# Fitting a minibinder to glutamine amidotransferase

The binder covers a surface of glutamine amidotransferase where helices meet strands and loops, mixing hydrophobic side chains with polar groups and lysines. Our 93-residue minibinder faces it mainly with its first helix and third strand.

Target sequence: MLLVVDNGSVYTQSLLNCIKELNIDFACHPFDEISNLDSVKYSSIILSGRRKNNPIMNVVNSQLIKHAVREKKPLLGICYGAEILALTLGGTIKKMNESRYGNHEIDITGINPLCAGKIQVFESHAFKVAKLSSSFIQIAKSTSCEFEIFQLDSLNIFGTQFHPEMSQDGKELLARFIDIQ

Starting binder sequence: MKITAEIIKEEAQEQMLNHVRSLAKEDGLTIQEFAKKHVTDIFVGYEEDDDSYYLGIEYETSKGEKIEDKHFYYDNKEPLEEVAKRVKKVLGL

The two are predicted to dock like this:
């Protein structure tokens, strides 16, 4: 079953609507309910974006990331979820000079199971992933963001700086992620 | 499990040490060797736009470029000051 962690994103309802249309078993829980869950029940994980920073949230998401790495479970970190994925595994984040909002084209730079070519995505973020440990590979970039999509090498663990739930190409990417076994 | 203030500090410490491990690995150094050679500061900064504090590291690359990276954000300064001291101790600074 898919676990969706709600970190308080303004886009969480749109994310849930996309997943409901795929007609799969999933549960959505706010980050402060995660410690009460039986992890054996969940085979894949999506980490949502956030509205506000919370150190408890950061710990919960980092613990889930380490669990997914250890158990080799598919994981997708969206926006903040991508940032905490990077931070947990030795990367850094950076506040942008100007927040990024709206539809943008990104270039796919590596072969991957989620997307190809040039795609249109919805950006809504004030921070970006600045550095990644050598265990990650870049999959996509744009002119203002070197790491639009990245993957932990040899695992189905991905981060997207954009919100895939908010564009047609992004929704296709999200569907392909959920279809990973 | 209840997430305590100590667990939060342990996570903040681990995230910064993982970054240093990644940098040291690229240079073929231990984290203590990398820190002694390249790290110039580990500090608590303030991000005015978010009204929050962050754990920061300043270091010089092998090419002489001075870099500042920002890590774990928190709304209280004192826990991050304790983490900075812990990281310095682990690194031998």

All structures and binding changes here are computed from modelled interfaces rather than measured. Each mutant is built on and compared with the template, the best design so far. Replacements are always in the binder, and the partners they touch belong to the target.

## Mutant 1

Q: What does Ser22→Asn do to predicted affinity for the target?

A: It leaves it about unchanged, so we keep the template. On the binder's first helix, asparagine still rests against target Ser133 and adds a hydrogen bond to the Ser134 backbone. That bond may merely replace one with water.

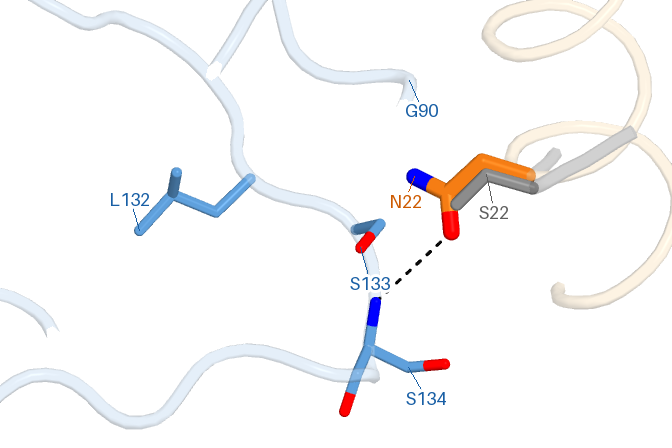
Ser22→Asn, with the old side chain gray, the new one orange, and target Gly90, Leu132, Ser133 and Ser134 blue. Only one of the repeated predictions is pictured each time, with dashes for its possible hydrogen bonds; the text counts only contacts that most of the models share.

## Mutant 2

Q: For Glu47→Ile, which way does predicted binding move, if at all?

A: Upward, and this becomes the template. Both side chains lie against target Lys95 from the binder's first strand, but isoleucine may better suit the lysine's hydrocarbon stem. Binder Gln15 also gains contact with target Thr88.

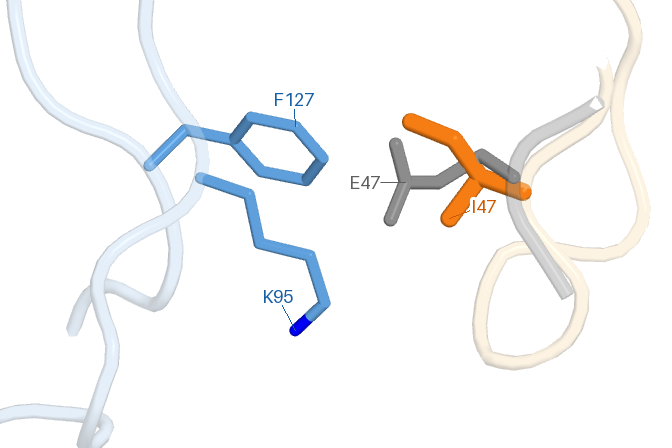
Glu47→Ile beside target Lys95 and Phe127.

## Mutant 3

Q: True or false: combining Ile8→Leu, Glu11→Leu and His19→Trp is predicted to outperform the template.

A: False, it is predicted to do far worse and is set aside. Along the first helix, Leu8 loses target Val59, while Leu11 gives up the hydrogen bond to target Ser62 and the salt bridge to Lys66. Trp19 covers more of the target than histidine, so the losses probably outweigh that gain, unless its bulk is itself a problem.

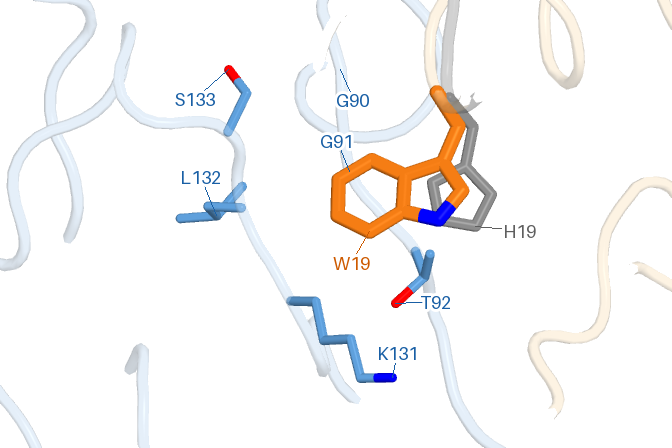
His19→Trp near target Gly90, Thr92, Lys131 and Leu132.

## Mutant 4

Q: With Asp50→Glu, is predicted binding increased, decreased or unchanged?

A: Essentially unchanged, and the template stands. The longer loop residue keeps target Phe127 and reaches Arg50 for a salt bridge, whose value may be offset by greater flexibility.

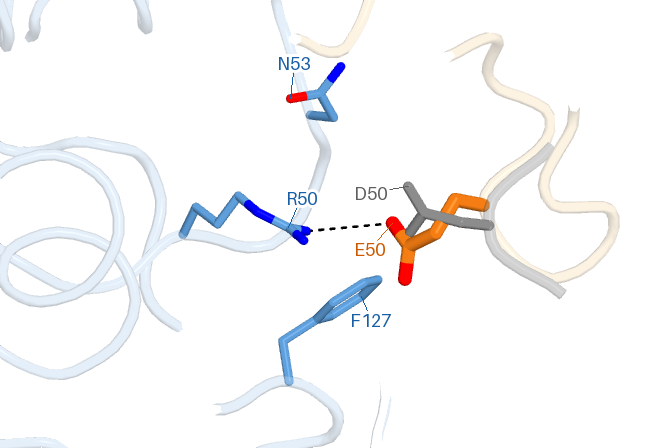
Asp50→Glu with target Arg50, Asn53 and Phe127.

## Mutant 5

Q: Tell me what Gln15→Ser with Asn18→Leu does to predicted affinity.

A: It lowers it, so neither is kept. On the helix, Gln15 hydrogen-bonds to target Ser62 and touches Leu87 and Thr88, whereas the short serine bonds only to the Leu87 backbone. Leu18 exchanges a hydrogen bond to the target's Thr88 backbone for contact with Leu89. Either change could be responsible.

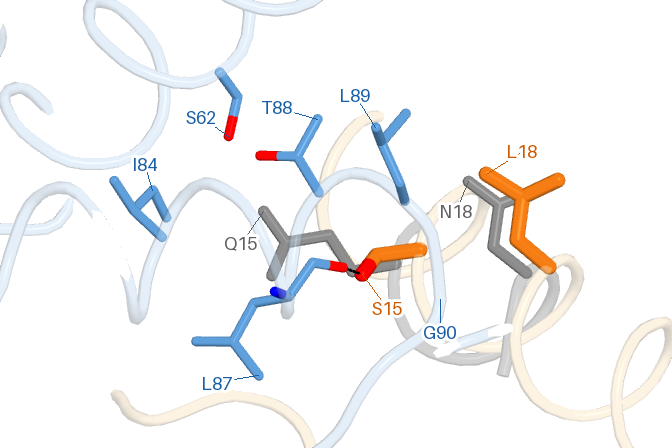
Gln15→Ser and Asn18→Leu facing target Ser62, Leu87, Thr88 and Leu89.

## Mutant 6

Q: For Ile3→Leu, indicate the direction of any change in computed binding.

A: Sharply downward, so isoleucine stays. From its loop, Ile3 meets target Ile56, Val59 and Val60, while leucine misses Val60. Binder Gln15 also loses target Thr88. Since these isomers differ only in branching, this hydrophobic patch appears sensitive to shape.

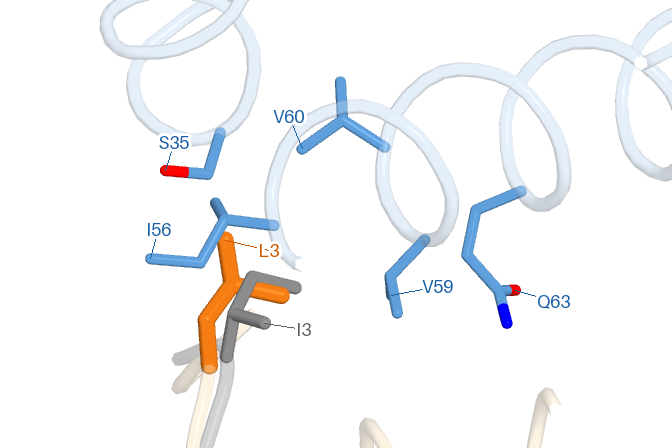
Ile3→Leu beside target Ile56, Val59 and Val60.

## Mutant 7

Q: True or false: a mutant carrying Glu14→Pro, Lys70→Ile and Asp75→Thr would beat the template in predicted binding.

A: False, it falls far behind and is dropped. In the template, Glu14 forms a salt bridge with target Lys66, while the binder's strand residue Lys70 and loop residue Asp75 only graze the target. The mutant cannot be placed reliably, so its contacts are unknown. Proline is a plausible culprit because it removes the charge and disrupts helices.

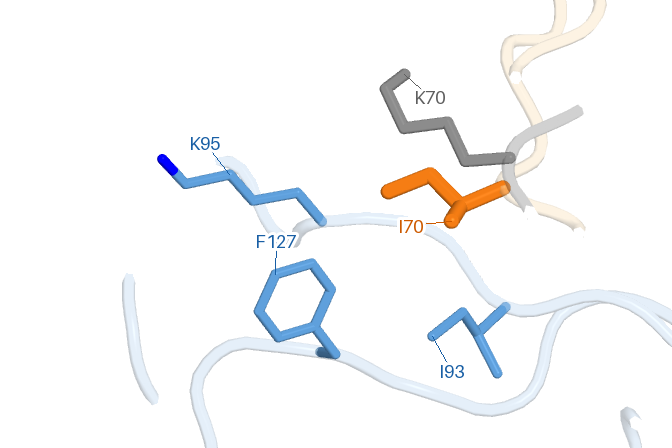
Lys70→Ile with target Ile93, Lys95 and Phe127.

## Mutant 8

Q: How would you classify predicted binding after His19→Phe and Tyr73→Met: increased, decreased or unchanged?

A: Increased, and both enter the template. His19 touches only target Thr92, whereas phenylalanine also covers Gly90, Gly91 and Lys131, where a flat ring may lie well against the glycine backbone. On the third strand, Met73 keeps target Asn58 and Phe127, loses Ile93, and gains packing and a backbone hydrogen bond with Asn53. Salt bridges also rearrange, so we cannot divide the credit.

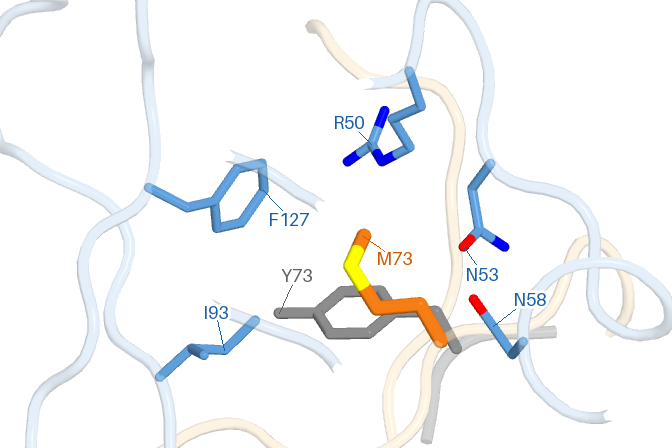
Tyr73→Met among target Asn53, Asn58, Ile93 and Phe127.

## Mutant 9

Q: What is Glu11→Gln expected to do to affinity?

A: Lower it, so glutamate remains. Glutamine still touches target Val59 and gains a hydrogen bond to Ser62, but loses the Lys66 salt bridge. With size nearly constant, charge looks important at this helix position, consistent with the earlier mutant containing Leu11.

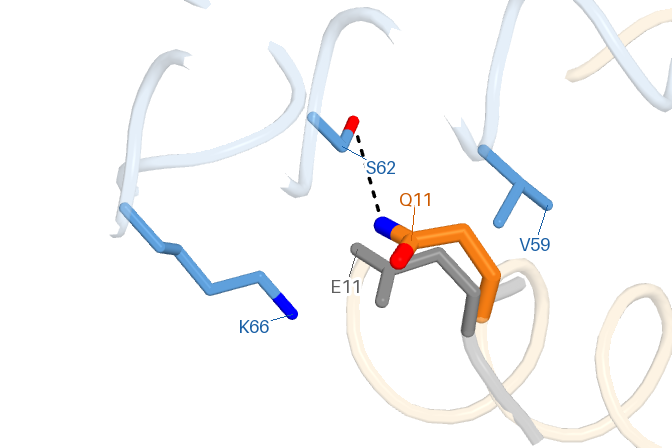
Glu11→Gln facing target Val59, Ser62 and Lys66.

## Mutant 10

Q: For Phe19→Ile with Met73→Tyr, in which direction, if any, does modelled binding shift?

A: Downward, and the template holds. Ile19 loses target Gly91 and Lys131. Tyr73 regains target Ile93, but its backbone no longer bonds to Asn53. This roughly undoes the earlier pair without separating the positions.

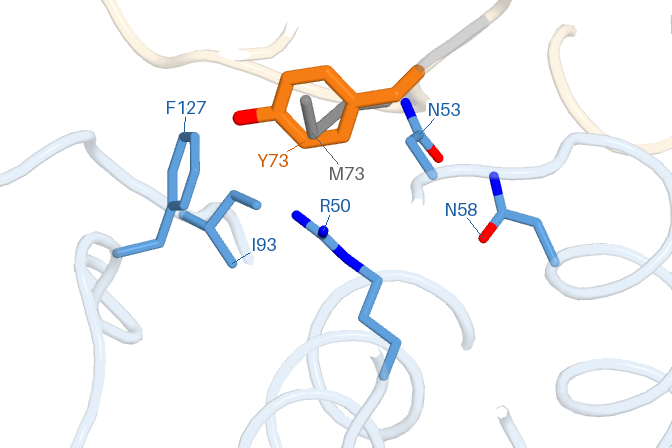
Met73→Tyr near target Asn53, Asn58, Ile93 and Phe127.

## Mutant 11

Q: True or false: Ser22→Thr, Asp50→Glu and Asp69→Glu together improve on the template's predicted binding.

A: False, the two roughly tie, and nothing carries forward. Thr22 adds a hydrogen bond to the target's Gly90 backbone, Glu50 keeps the same partners, and Glu69 on the third strand loses a salt bridge to target Lys94. These effects may be small or may cancel.

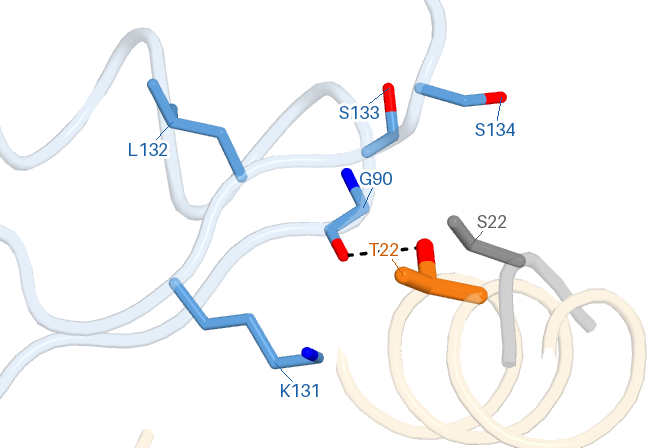
Ser22→Thr beside target Gly90, Lys131 and Ser133.

## Mutant 12

Q: Classify computed binding with Asp50→Asn, Phe72→Tyr and Tyr74→Arg as increased, decreased or unchanged.

A: Decreased, so we retain the template. Neutral Asn50 loses the salt bridge to target Arg50. On the third strand, Tyr72 leaves target Pro55, Asn58 and Val59 for Asn53, Ile93 and Phe127, while Arg74 hardly reaches Pro55, where tyrosine sits. Uncovering the target helix may contribute, as may the lost charge.

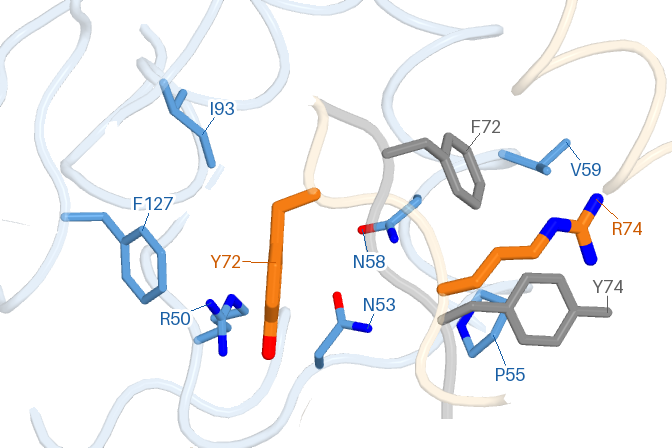
Phe72→Tyr and Tyr74→Arg around target Asn53, Pro55, Val59 and Phe127.

## Mutant 13

Q: Tell me how Ser22→Thr plus His71→Val affects predicted affinity.

A: It stays about level, and neither is adopted. Thr22 again bonds to the target's Gly90 backbone, while Val71 on the third strand largely withdraws from target Leu87 and Thr92. Histidine's packing there seems dispensable, unless threonine compensates.

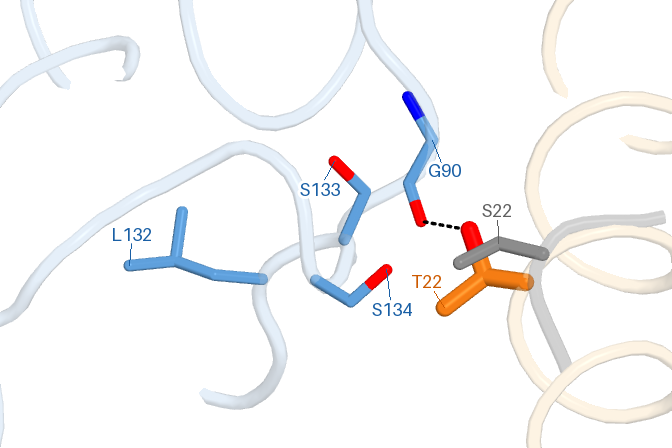
Ser22→Thr near target Gly90 and Ser133.

## Mutant 14

Q: For Asp50→Glu on the present template, what is the direction of any predicted binding change?

A: There is no clear movement, so aspartate stays. Both acids pair with target Arg50 and touch Phe127, suggesting that this binder loop accommodates either length.

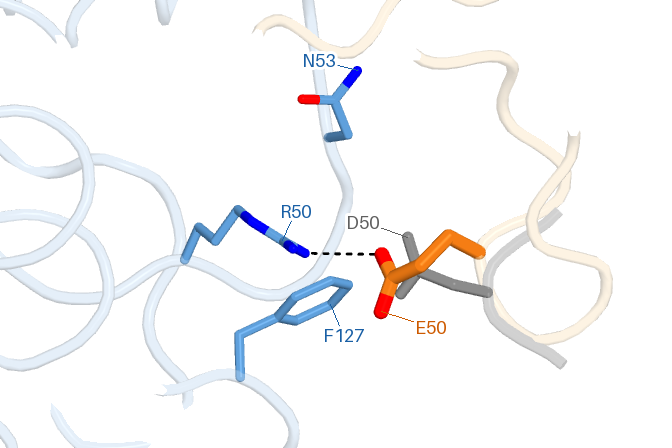
Asp50→Glu beside target Arg50 and Phe127.

## Mutant 15

Q: True or false: the Gln15→Trp, Asp69→Gly and Lys70→Ile mutant is expected to bind better than the template.

A: True, and it becomes the template. Trp15 preserves the hydrogen bond to target Ser62 while its ring meets Asn58, Ile84 and Leu87. Ile70 keeps its backbone pairing with target Ile93, adds a backbone bond to Thr92, and extends its packing from Lys95 to Ile93, Lys94 and Phe127. Gly69 surrenders the salt bridge to target Lys94 but may let the strand settle. The gain belongs to the group, though it suggests that Ile70 alone does not explain mutant 7.

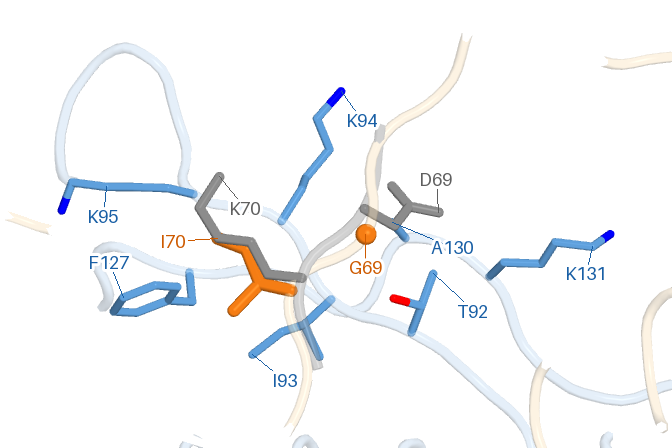
Lys70→Ile and Asp69→Gly along target Thr92, Ile93, Lys94, Lys95 and Phe127.

## Mutant 16

Q: With Phe19→Ile, Met73→Tyr and Tyr74→Leu, is modelled binding increased, decreased or unchanged?

A: Greatly decreased, and the template stands. Ile19 retains only target Thr92. Tyr73 shifts toward target Pro55, losing Phe127 and the backbone bonds to Asn53 and Asn58, while Leu74 still touches Pro55. Binder Ile70 loses contacts too, suggesting a disturbance along the strand.

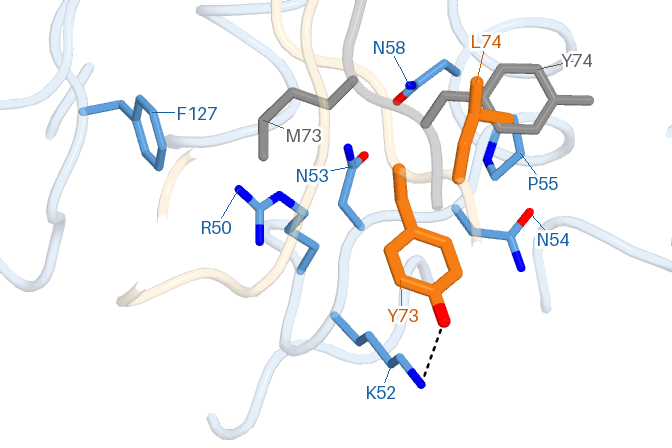
Met73→Tyr and Tyr74→Leu near target Asn53, Pro55, Asn58 and Phe127.

## Mutant 17

Q: What do Trp15→Val, Gly69→His and Met73→His do to predicted affinity?

A: They lower it, so none is kept. Small Val15 reaches only target Leu87 and cannot hydrogen-bond to Ser62. His73 trades target Asn53, Asn58 and Phe127 for Pro55. His69 gains packing and a hydrogen bond with target Thr92, apparently too little to compensate.

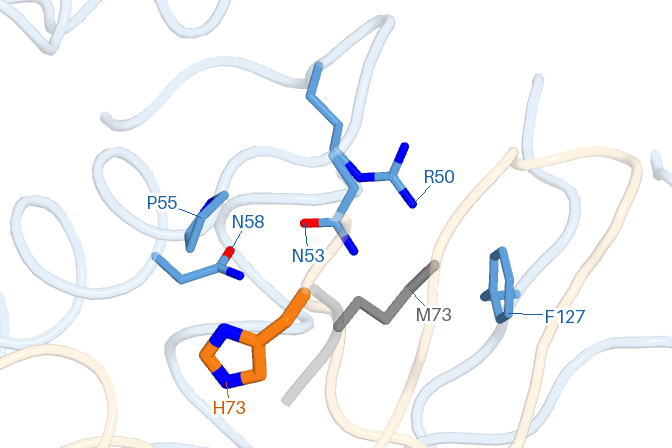
Met73→His among target Asn53, Pro55, Asn58 and Phe127.

## Mutant 18

Q: For Ser22→Asn with Asp75→Leu, which way, if either, does computed binding go?

A: Neither way appreciably, so the template remains. Asn22 bonds to the target's Gly90 backbone, and Leu75 settles against Pro55, which aspartate only skims. Binder Met73 loses its bond to target Asn53, possibly offsetting these gains.

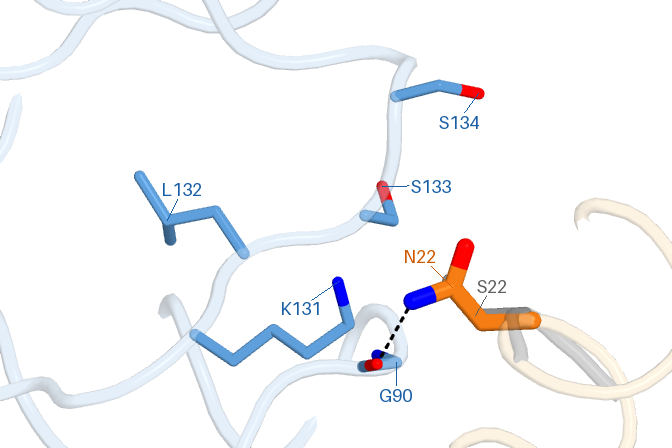
Ser22→Asn beside target Gly90, Ser133 and Ser134.

## What the target wants from a binder

The best design overall is mutant 15, predicted to bind far better than the start. It carries Gln15→Trp, His19→Phe, Glu47→Ile, Asp69→Gly, Lys70→Ile and Tyr73→Met.

Final sequence: MKITAEIIKEEAQEWMLNFVRSLAKEDGLTIQEFAKKHVTDIFVGYIEDDDSYYLGIEYETSKGEKIEGIHFMYDNKEPLEEVAKRVKKVLGL

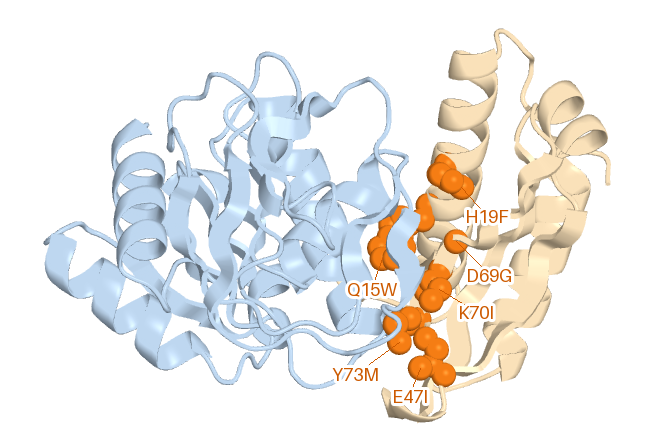
The final complex, with the target pale blue, the binder pale orange, and side chains that differ from the start as orange spheres.

The clearest lessons come from single replacements. The predictions favor isoleucine at binder position 3 against the target's hydrophobic helix patch, a negative charge at 11 opposite target Lys66, and isoleucine over glutamate at 47 beside target Lys95.

Grouped replacements give less certain support to a large, hydrogen-bonding aromatic at binder position 15 and phenylalanine at 19 over the target's glycine loop. Along the binder's third strand, the predictions favor Gly69 with Ile70, flexible Met73 near target Phe127, and keeping Phe72 and Tyr74 against target Pro55.

Extra polar contacts from binder positions 22 and 50 bring no evident predicted gain. The predictions argue against leucine at 3 and a neutral residue at 11 and, more tentatively, against small side chains at 15, isoleucine at 19, rings at 73 and proline within the first helix.